Client: The target is NAD(P)H-dependent oxidoreductase subunit E from Eubacteriales.

Target sequence: MDQNTLHERFAEAAEYYAGRKGSRPTLEQEDTVALLRETQEIYGHIPPQALETISVCTGYKVPLLEKLIRLYPSLKLGAAAHEIVVCSGGRCGAKNAALMDRLKKGLAQLPEGTAVLRTQNCFKQCGKGPNIQVDGTLWNGCDAAAVDRILEMLRPKKG

Starting minibinder: GLEEVFREMVEVMKEKDKEKRKERIRNIIREYGLSDSEIYKLPEMAMKNGNGKLAFVILVAADDQ

In silico complex, binder last:
């Protein structure tokens, strides 16, 4: 499913629950848990960056939401989830498509919800490409070996 | 011990008014002089007993102190 579609679904869910809270200071418990579950169903996990939006929507502070998530074994906060952004713009396009395919295949071998995979147009560093961003950290000049290192970094550790 | 405190908090859930429940939970915490570590064990106990509503109420009440 396209990443823009996932973000649109989350925005719709957040808007719906903000409407249910209305002018009250906080959203009801059942609705708060429902938004958290829906966020996880959309992304495969609850991304840390989603917590700020959820906080605004529900009226509960981020540290409280983190504690609430920990109480529910079925909910997974972003410590188990990563964001990978592959640069798709300009001169990098064909090279990035091959790396994107390798990332998709590798992620399919990892637990569902390990990482979200996106593309964006290159803005500032095309000359150093192919570029892949992992959890906000930019990797320049990526090749298949770099993708393999990224995938190994994401692999669940035993124990 | 905490089991007696927990039983009192379970009884608080008979109150349907959300704000009254929160205040009664806070009063129990204050009355028993619970430490932070003791306070945050109570939501876990509630979850083990299948009482997710109580776990949430305790967590919210404790966070507002």
């Amino acid at each position: 499913m396209d990443q823009n579609t996932l973000h649109e679904r989350f925005a719709e869910a957040a808007e719906y629950y903000a409407g249910r809270k209305g002018s009250r200071p906080t959203l009801e418990q059942e609705d708060t848990v429902a938004l958290l579950r829906e966020t996880q169903e959309i992304y495969g996990h609850i991304p840390p960056q989603a917590l700020e939006t959820i906080s605004v929507c529900t009226g509960y502070k981020v540290p409280l939401l983190e504690k609430l998530i920990r109480l529910y074994p079925s909910l997974k906060l972003g410590a188990a989830a990563h964001e990978i952004v592959v640069c798709s713009g300009g001169r990098c396009g064909a090279k990035n498509a091959a790396l994107m395919d390798r990332l998709k295949k590798g992620l399919a071998q990892l637990p569902e919800g390990t990482a979200v995979l996106r593309t964006q147009n290159c803005f500032k560093q095309c000359g150093k490409g192919p570029n892949i961003q992992v959890d906000g950290t930019l990797w320049n000049g990526c090749d298949a070996a770099a993708v393999d290192r990224i995938l190994e970094m994401l692999r669940p550790k035993k124990g | 011990g905490l089991e007696e405190v927990f039983r009192e908090m379970v009884e608080v859930m008979k109150e349907k008014d959300k704000e009254k429940r929160k205040e009664r939970i806070r009063n129990i915490i204050r009355e028993y002089g619970l430490s932070d570590s003791e306070i945050y064990k109570l939501p876990e106990m509630a979850m083990k007993n299948g009482n997710g509503k109580l776990a949430f109420v305790i967590l919210v009440a404790a966070d507002d102190q």

Consultant: The structures and outcomes discussed here are a model's predictions, plausible but unverified by experiment.

Client: Would you keep the binder variant K53Q/F56Y or drop it?

Consultant: Drop it; predicted binding suffers badly. In the starting design, both residues sit in binder helix 4 against target Q29, and F56 also meets target T32, Y60 and L68. The variant has no reliable bound position. Tyrosine's hydroxyl may be hard to bury there, though either substitution could be responsible. The starting design remains the parent sequence.

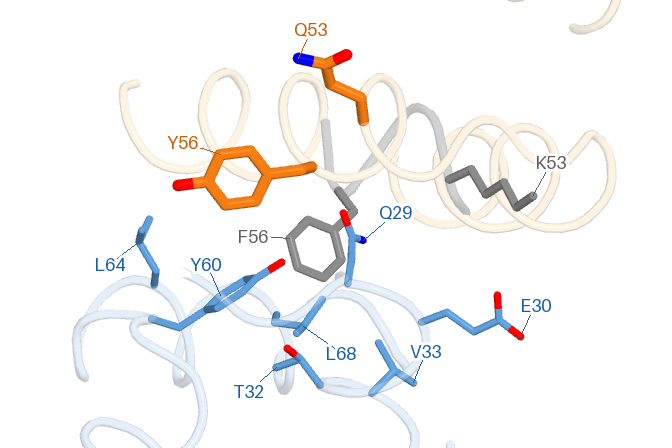
K53Q/F56Y with target Q29, E30, Y60 and L68, showing old side chains in gray, new ones in orange and target residues in blue. Throughout, dashed lines are the polar contacts of just the one model drawn; the text counts only contacts that most of the models share.

Client: Choose one label for P43G/G52P: beneficial, detrimental, or neutral.

Consultant: Beneficial, by prediction. In binder helix 3, P43 rests on target L71, whereas glycine only grazes it, and binder Y40 now settles against target R70 and L71. In helix 4, position 52 keeps its backbone hydrogen bond to target Q29. Removing one proline may relax helix 3, and adding another may steady helix 4, but their effects can't be separated. Both join the parent sequence.

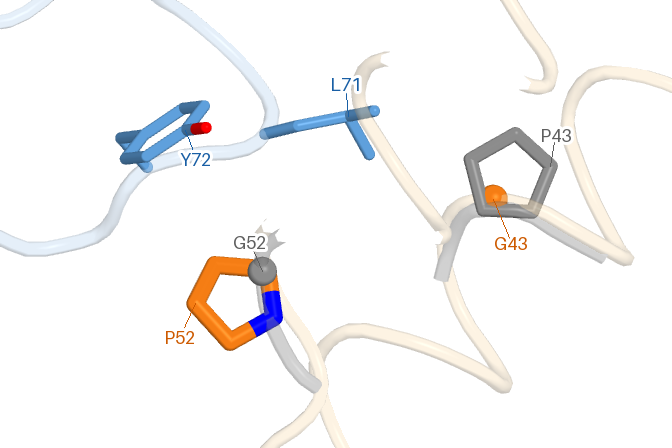
P43G/G52P with target L71 and Y72.

Client: Is K18Y/F56I predicted to be an improvement on the parent sequence?

Consultant: No, a large step backward. In the parent sequence, K18 in helix 2 forms a salt bridge with target E28, while F56 lies against target Q29, T32, Y60 and L68. The variant gives up both the charge and the ring that make those contacts, and cannot be placed confidently on the target.

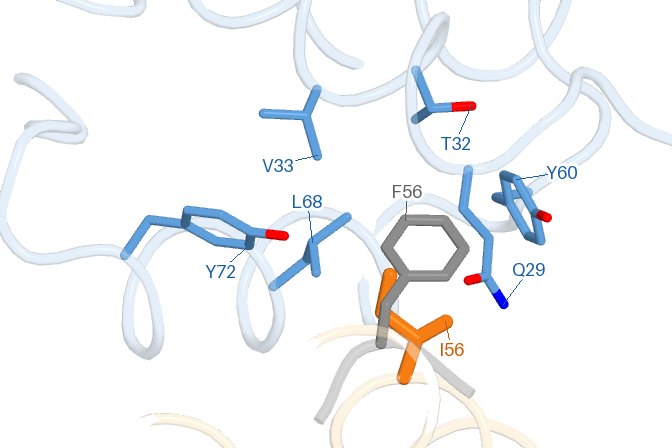
F56I with target Q29, T32, Y60 and L68.

Client: How does binding shift, if at all, with F56L?

Consultant: It shifts downward in the model. Leucine still reaches target Q29, Y60 and L68 but loses T32. Since this substitution comes alone, it suggests that being hydrophobic is not enough here: phenylalanine's larger, flat ring probably fills the site better.

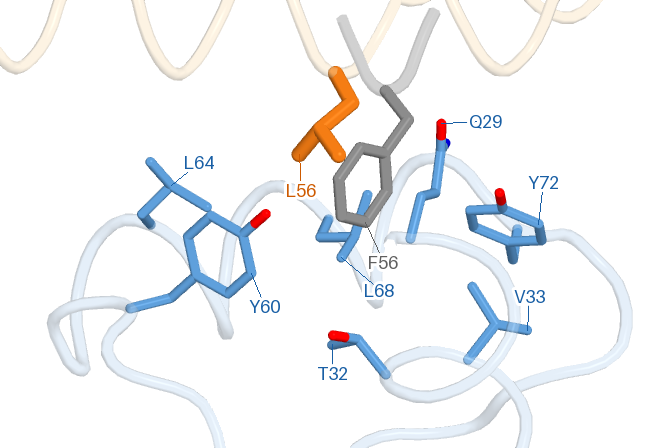
F56L beside target Q29, T32, Y60 and L68.

Client: If the parent sequence acquires K53L/F56I, which direction does binding move?

Consultant: Downward, most likely, and steeply. Binder K53 only brushes target Q29 and E30, while F56 is well engaged. With both replaced, no dependable complex emerges. I suspect that branched isoleucine substitutes poorly for the ring, although K53L may contribute.

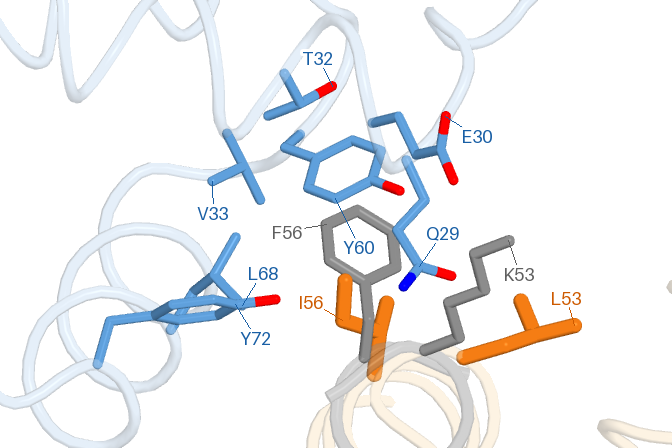
K53L/F56I with target Q29, E30, Y60 and L68.

Client: Would you keep the K18Q/Y40M variant or drop it?

Consultant: Keep it; predicted binding improves. In binder helix 3, M40 retains tyrosine's contacts with target R70 and L71 and adds K67. Flexible methionine may fit well along the hydrocarbon stems of lysine and arginine. Binder Q18 loses the salt bridge to target E28 and finds no lasting partner. This variant alone can't divide the credit, and both substitutions carry forward.

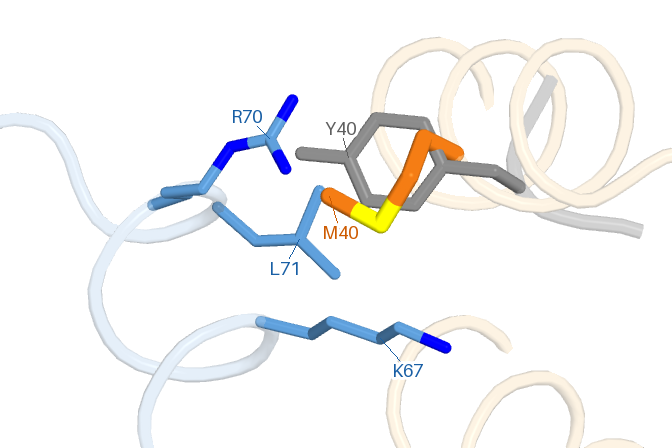
Y40M with target K67, R70 and L71.

Client: Is G43S/L59I beneficial, detrimental, or neutral?

Consultant: Detrimental, the model says. Binder S43 sits more fully against target L71 than glycine does. In helix 4, I59 keeps leucine's contacts with target K67, L68 and L71 and adds L64, which binder V60 also engages. However, binder E44 comes away from target L71. These contacts don't readily explain the decline; isoleucine's branching near the backbone may suit the helix less well.

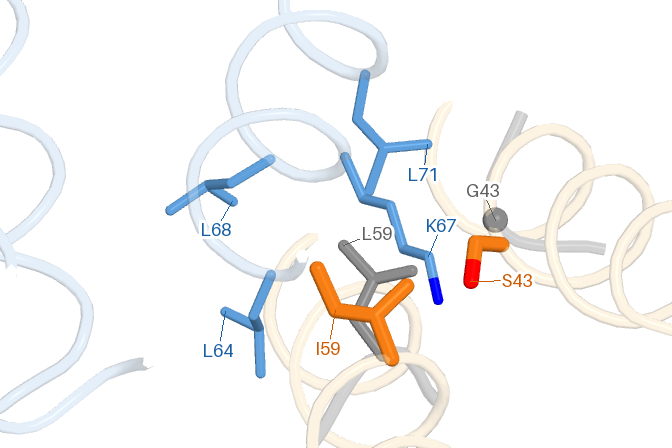
G43S/L59I with target L64, K67, L68 and L71.

Client: Is F56N/V60M expected to improve on the parent sequence?

Consultant: No, a major step backward. Binder F56 spans target Q29, Y60 and L68, but small, polar asparagine reaches only Q29, probably leaving a hydrophobic patch uncovered. One turn along helix 4, binder M60 merely skims target Y60 and L64, as valine does. Binder L59 gains target L64, but binder D63 loses it, and binder E44 loses target L71.

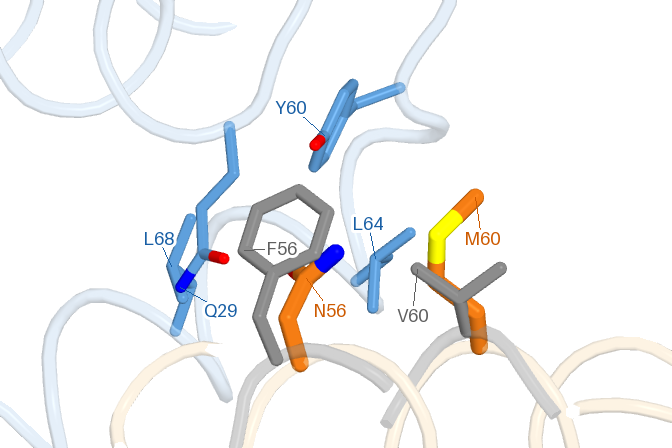
F56N/V60M with target Q29, Y60, L64 and L68.

Client: Does binding shift with M47H/L59H?

Consultant: It shifts sharply downward in the prediction. In binder helix 3, M47 covers target L71 and Y72, while histidine keeps only L71. Binder H59 keeps target K67 but loses L68 and L71. The whole binder moves: its M40 leaves target K67, R70 and L71, and its Q18 meets target E28 and hydrogen bonds to T26 and the L27 backbone. Those polar contacts apparently can't replace the hydrophobic packing.

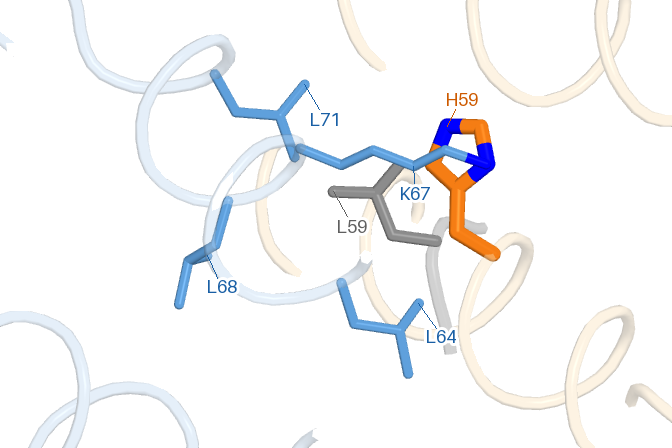
L59H with target L64, K67, L68 and L71.

Client: Suppose the parent sequence takes on F56S/L59Q. Which way does binding go?

Consultant: Far downward, most likely. Binder F56 and L59 share target L68 and between them reach Y60 and L71. With two polar replacements, the model finds no convincing way to seat the binder, plausibly because neither suits that oily surface.

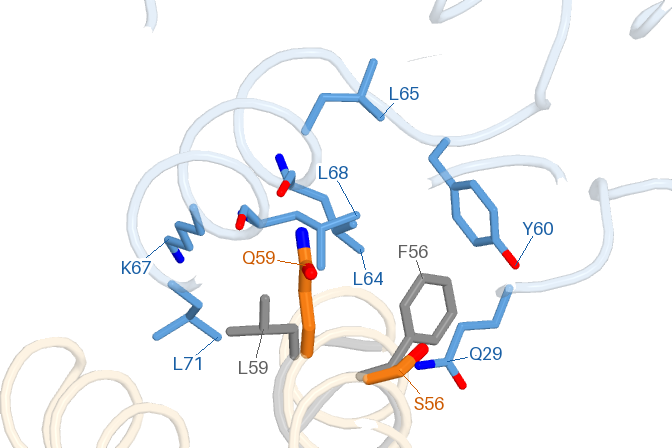
F56S/L59Q laid onto the parent sequence's pose, with target Y60, K67, L68 and L71.

Client: Would you keep A55M or drop it?

Consultant: Keep it; modelled binding improves. In binder helix 4, A55 hardly reaches target L71. Methionine extends to target L68, L71 and Y72, and probably fills hydrophobic space that alanine leaves empty. As the only substitution, it earns the credit and enters the parent sequence.

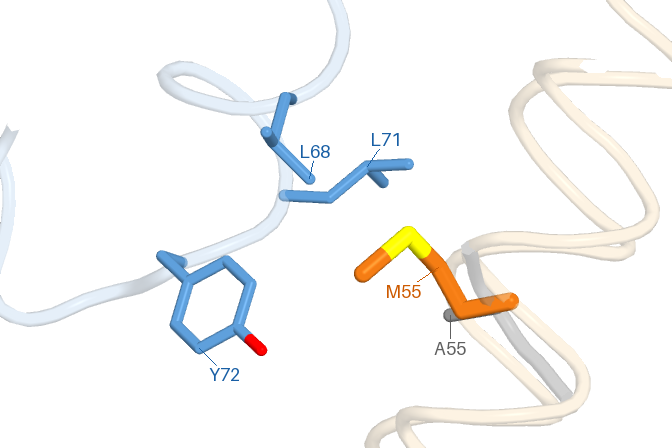
A55M with target L68, L71 and Y72.

Client: Which label fits D36N/L59E: beneficial, detrimental, or neutral?

Consultant: Strongly detrimental, by prediction. In binder helix 3, D36 forms a salt bridge with target K67, while binder L59 nestles among target L64, K67, L68 and L71. The variant's placement is too uncertain to read contacts from. Burying glutamate among leucines is probably costly, even with a lysine nearby, and neutralizing D36 may add to the loss.

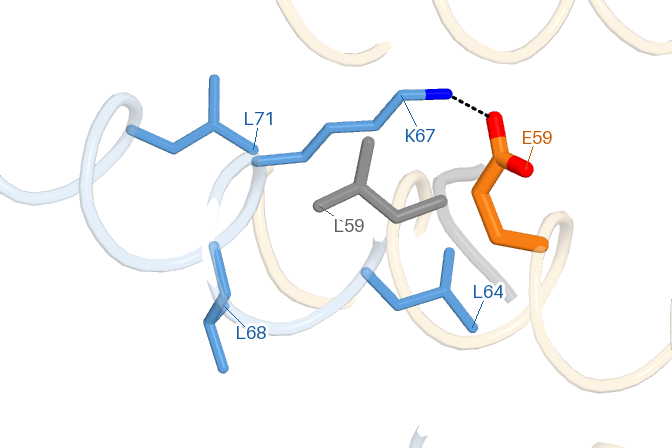
L59E with target L64, K67, L68 and L71.

Client: Is Q18K/K53A a predicted improvement on the parent sequence?

Consultant: No, roughly equal. Unlike glutamine, binder K18 makes a salt bridge to target E28, but the one between binder D36 and target K67 disappears. Binder position 53 only grazes target Q29 as either lysine or alanine, so its long side chain seems dispensable. The parent sequence stays as it is.

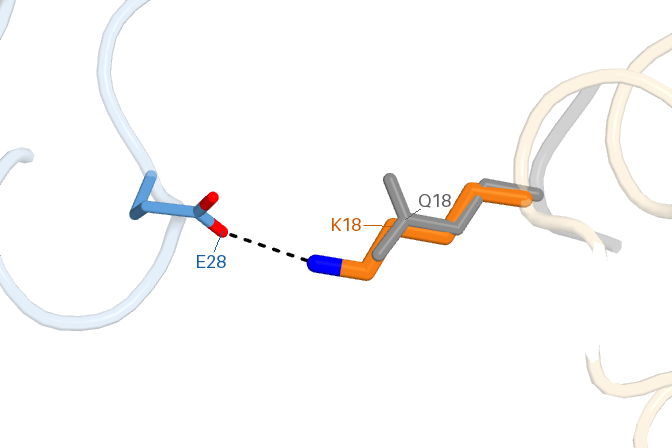
Q18K with target E28.

Client: How does binding shift, if at all, with E44D/L59F?

Consultant: Predicted binding shifts a long way down. In binder helix 3, D44 touches target L71 as glutamate does, and binder F59 keeps leucine's partners, target L64, K67, L68 and L71. Binder V60 gains packing against target Y60 and L64, but binder P52 loses its backbone hydrogen bond to target Q29. The bulkier ring may nudge helix 4 out of place, though E44D could also matter.

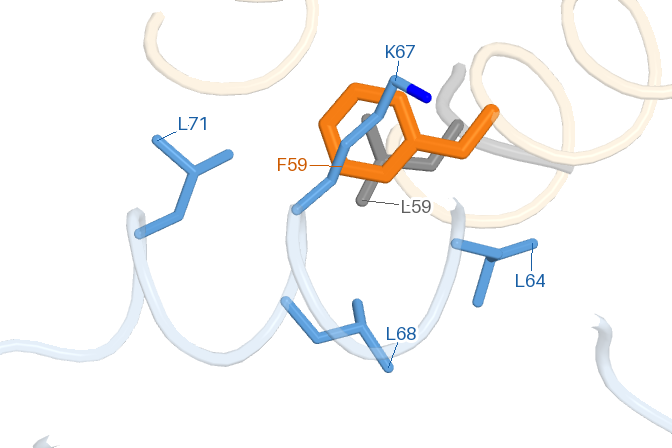
L59F with target L64, K67, L68 and L71.

Client: If K53Y/F56L enters the parent sequence, where does binding move?

Consultant: Downward, most likely, and by a lot. Binder Y53 packs against and hydrogen bonds to target E30, where lysine only brushes Q29, and binder V60 gains target L64. Yet binder L56, while keeping target Q29 and Y60, loses L68, as does binder M55. Uncovering that leucine may outweigh the gains, and F56L alone is also unfavorable.

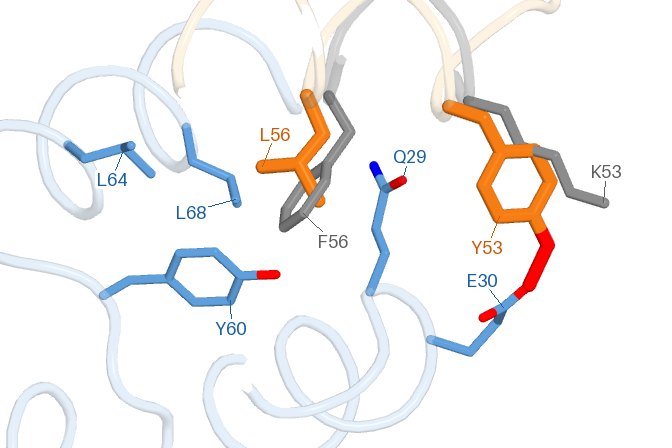
K53Y/F56L with target Q29, E30, Y60 and L68.

Client: Would you keep or drop Q18K on its own?

Consultant: Either way; predicted binding hardly shifts, so the parent sequence retains Q18. Lysine restores the salt bridge to target E28 where glutamine has no stable contact, but competition from water may leave that pairing little net value. This also suggests that Y40M drives the gain in K18Q/Y40M.

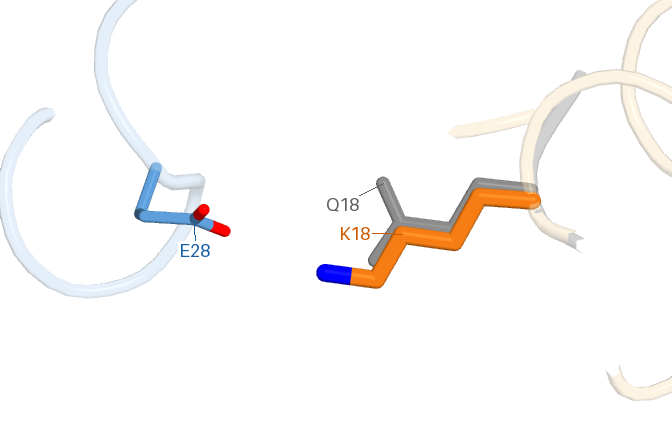
Q18K beside target E28.

Client: Choose a label for D36E: beneficial, detrimental, or neutral.

Consultant: Neutral, according to the model. Both acids form the salt bridge with target K67, and the longer glutamate also leans against that lysine, to no evident benefit. Either length seems acceptable, and D36 stays.

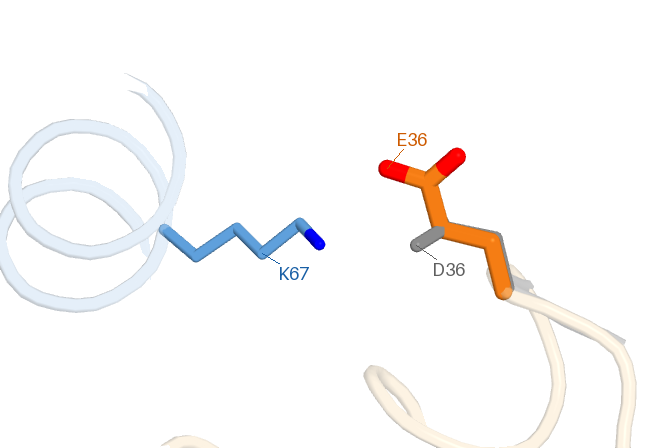
D36E with target K67.

Client: Which design is best overall?

Consultant: The one carrying K18Q/Y40M/P43G/G52P/A55M. It is predicted to bind far better than the starting design, with a confidently modelled interface.

Its sequence is: GLEEVFREMVEVMKEKDQEKRKERIRNIIREYGLSDSEIMKLGEMAMKNGNPKLMFVILVAADDQ

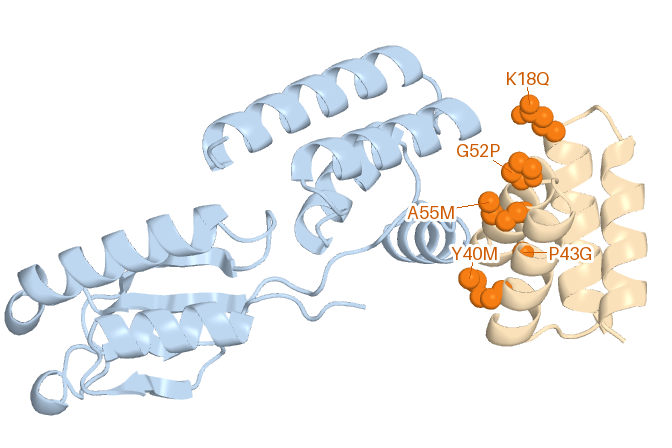
The whole final complex, with the target in pale blue, the binder in pale orange and side chains that differ from the start as orange spheres.

Client: What does this target want from a binder?

Consultant: The predictions favor well-fitted hydrophobic side chains over target L64, L68 and L71 and the flanking Y60 and Y72. Binder helix 4 supplies the center: phenylalanine at 56 against target Q29, Y60 and L68, leucine at 59 among the target's leucines, and methionine at 55 reaching target L68, L71 and Y72. Binder helix 3 adds M40 along target K67, R70 and L71, M47 over L71 and Y72, and E44 against L71. Binder G43 and P52 are favored as a pair.

Around that center, binder P52 makes a backbone hydrogen bond to target Q29, binder D63 rests on target L64, and either acid at binder position 36 pairs with target K67. Binder positions 18 and 53 look more forgiving, and a salt bridge to target E28 brings no clear predicted gain.

The predictions argue against disturbing binder F56 or L59. Every variant that does so fares worse, whether the replacement is polar, charged or a differently shaped hydrophobic residue, although only F56L appears without a second substitution. New contacts at the rim do not rescue those variants, so the fit over the target's leucines seems to come first.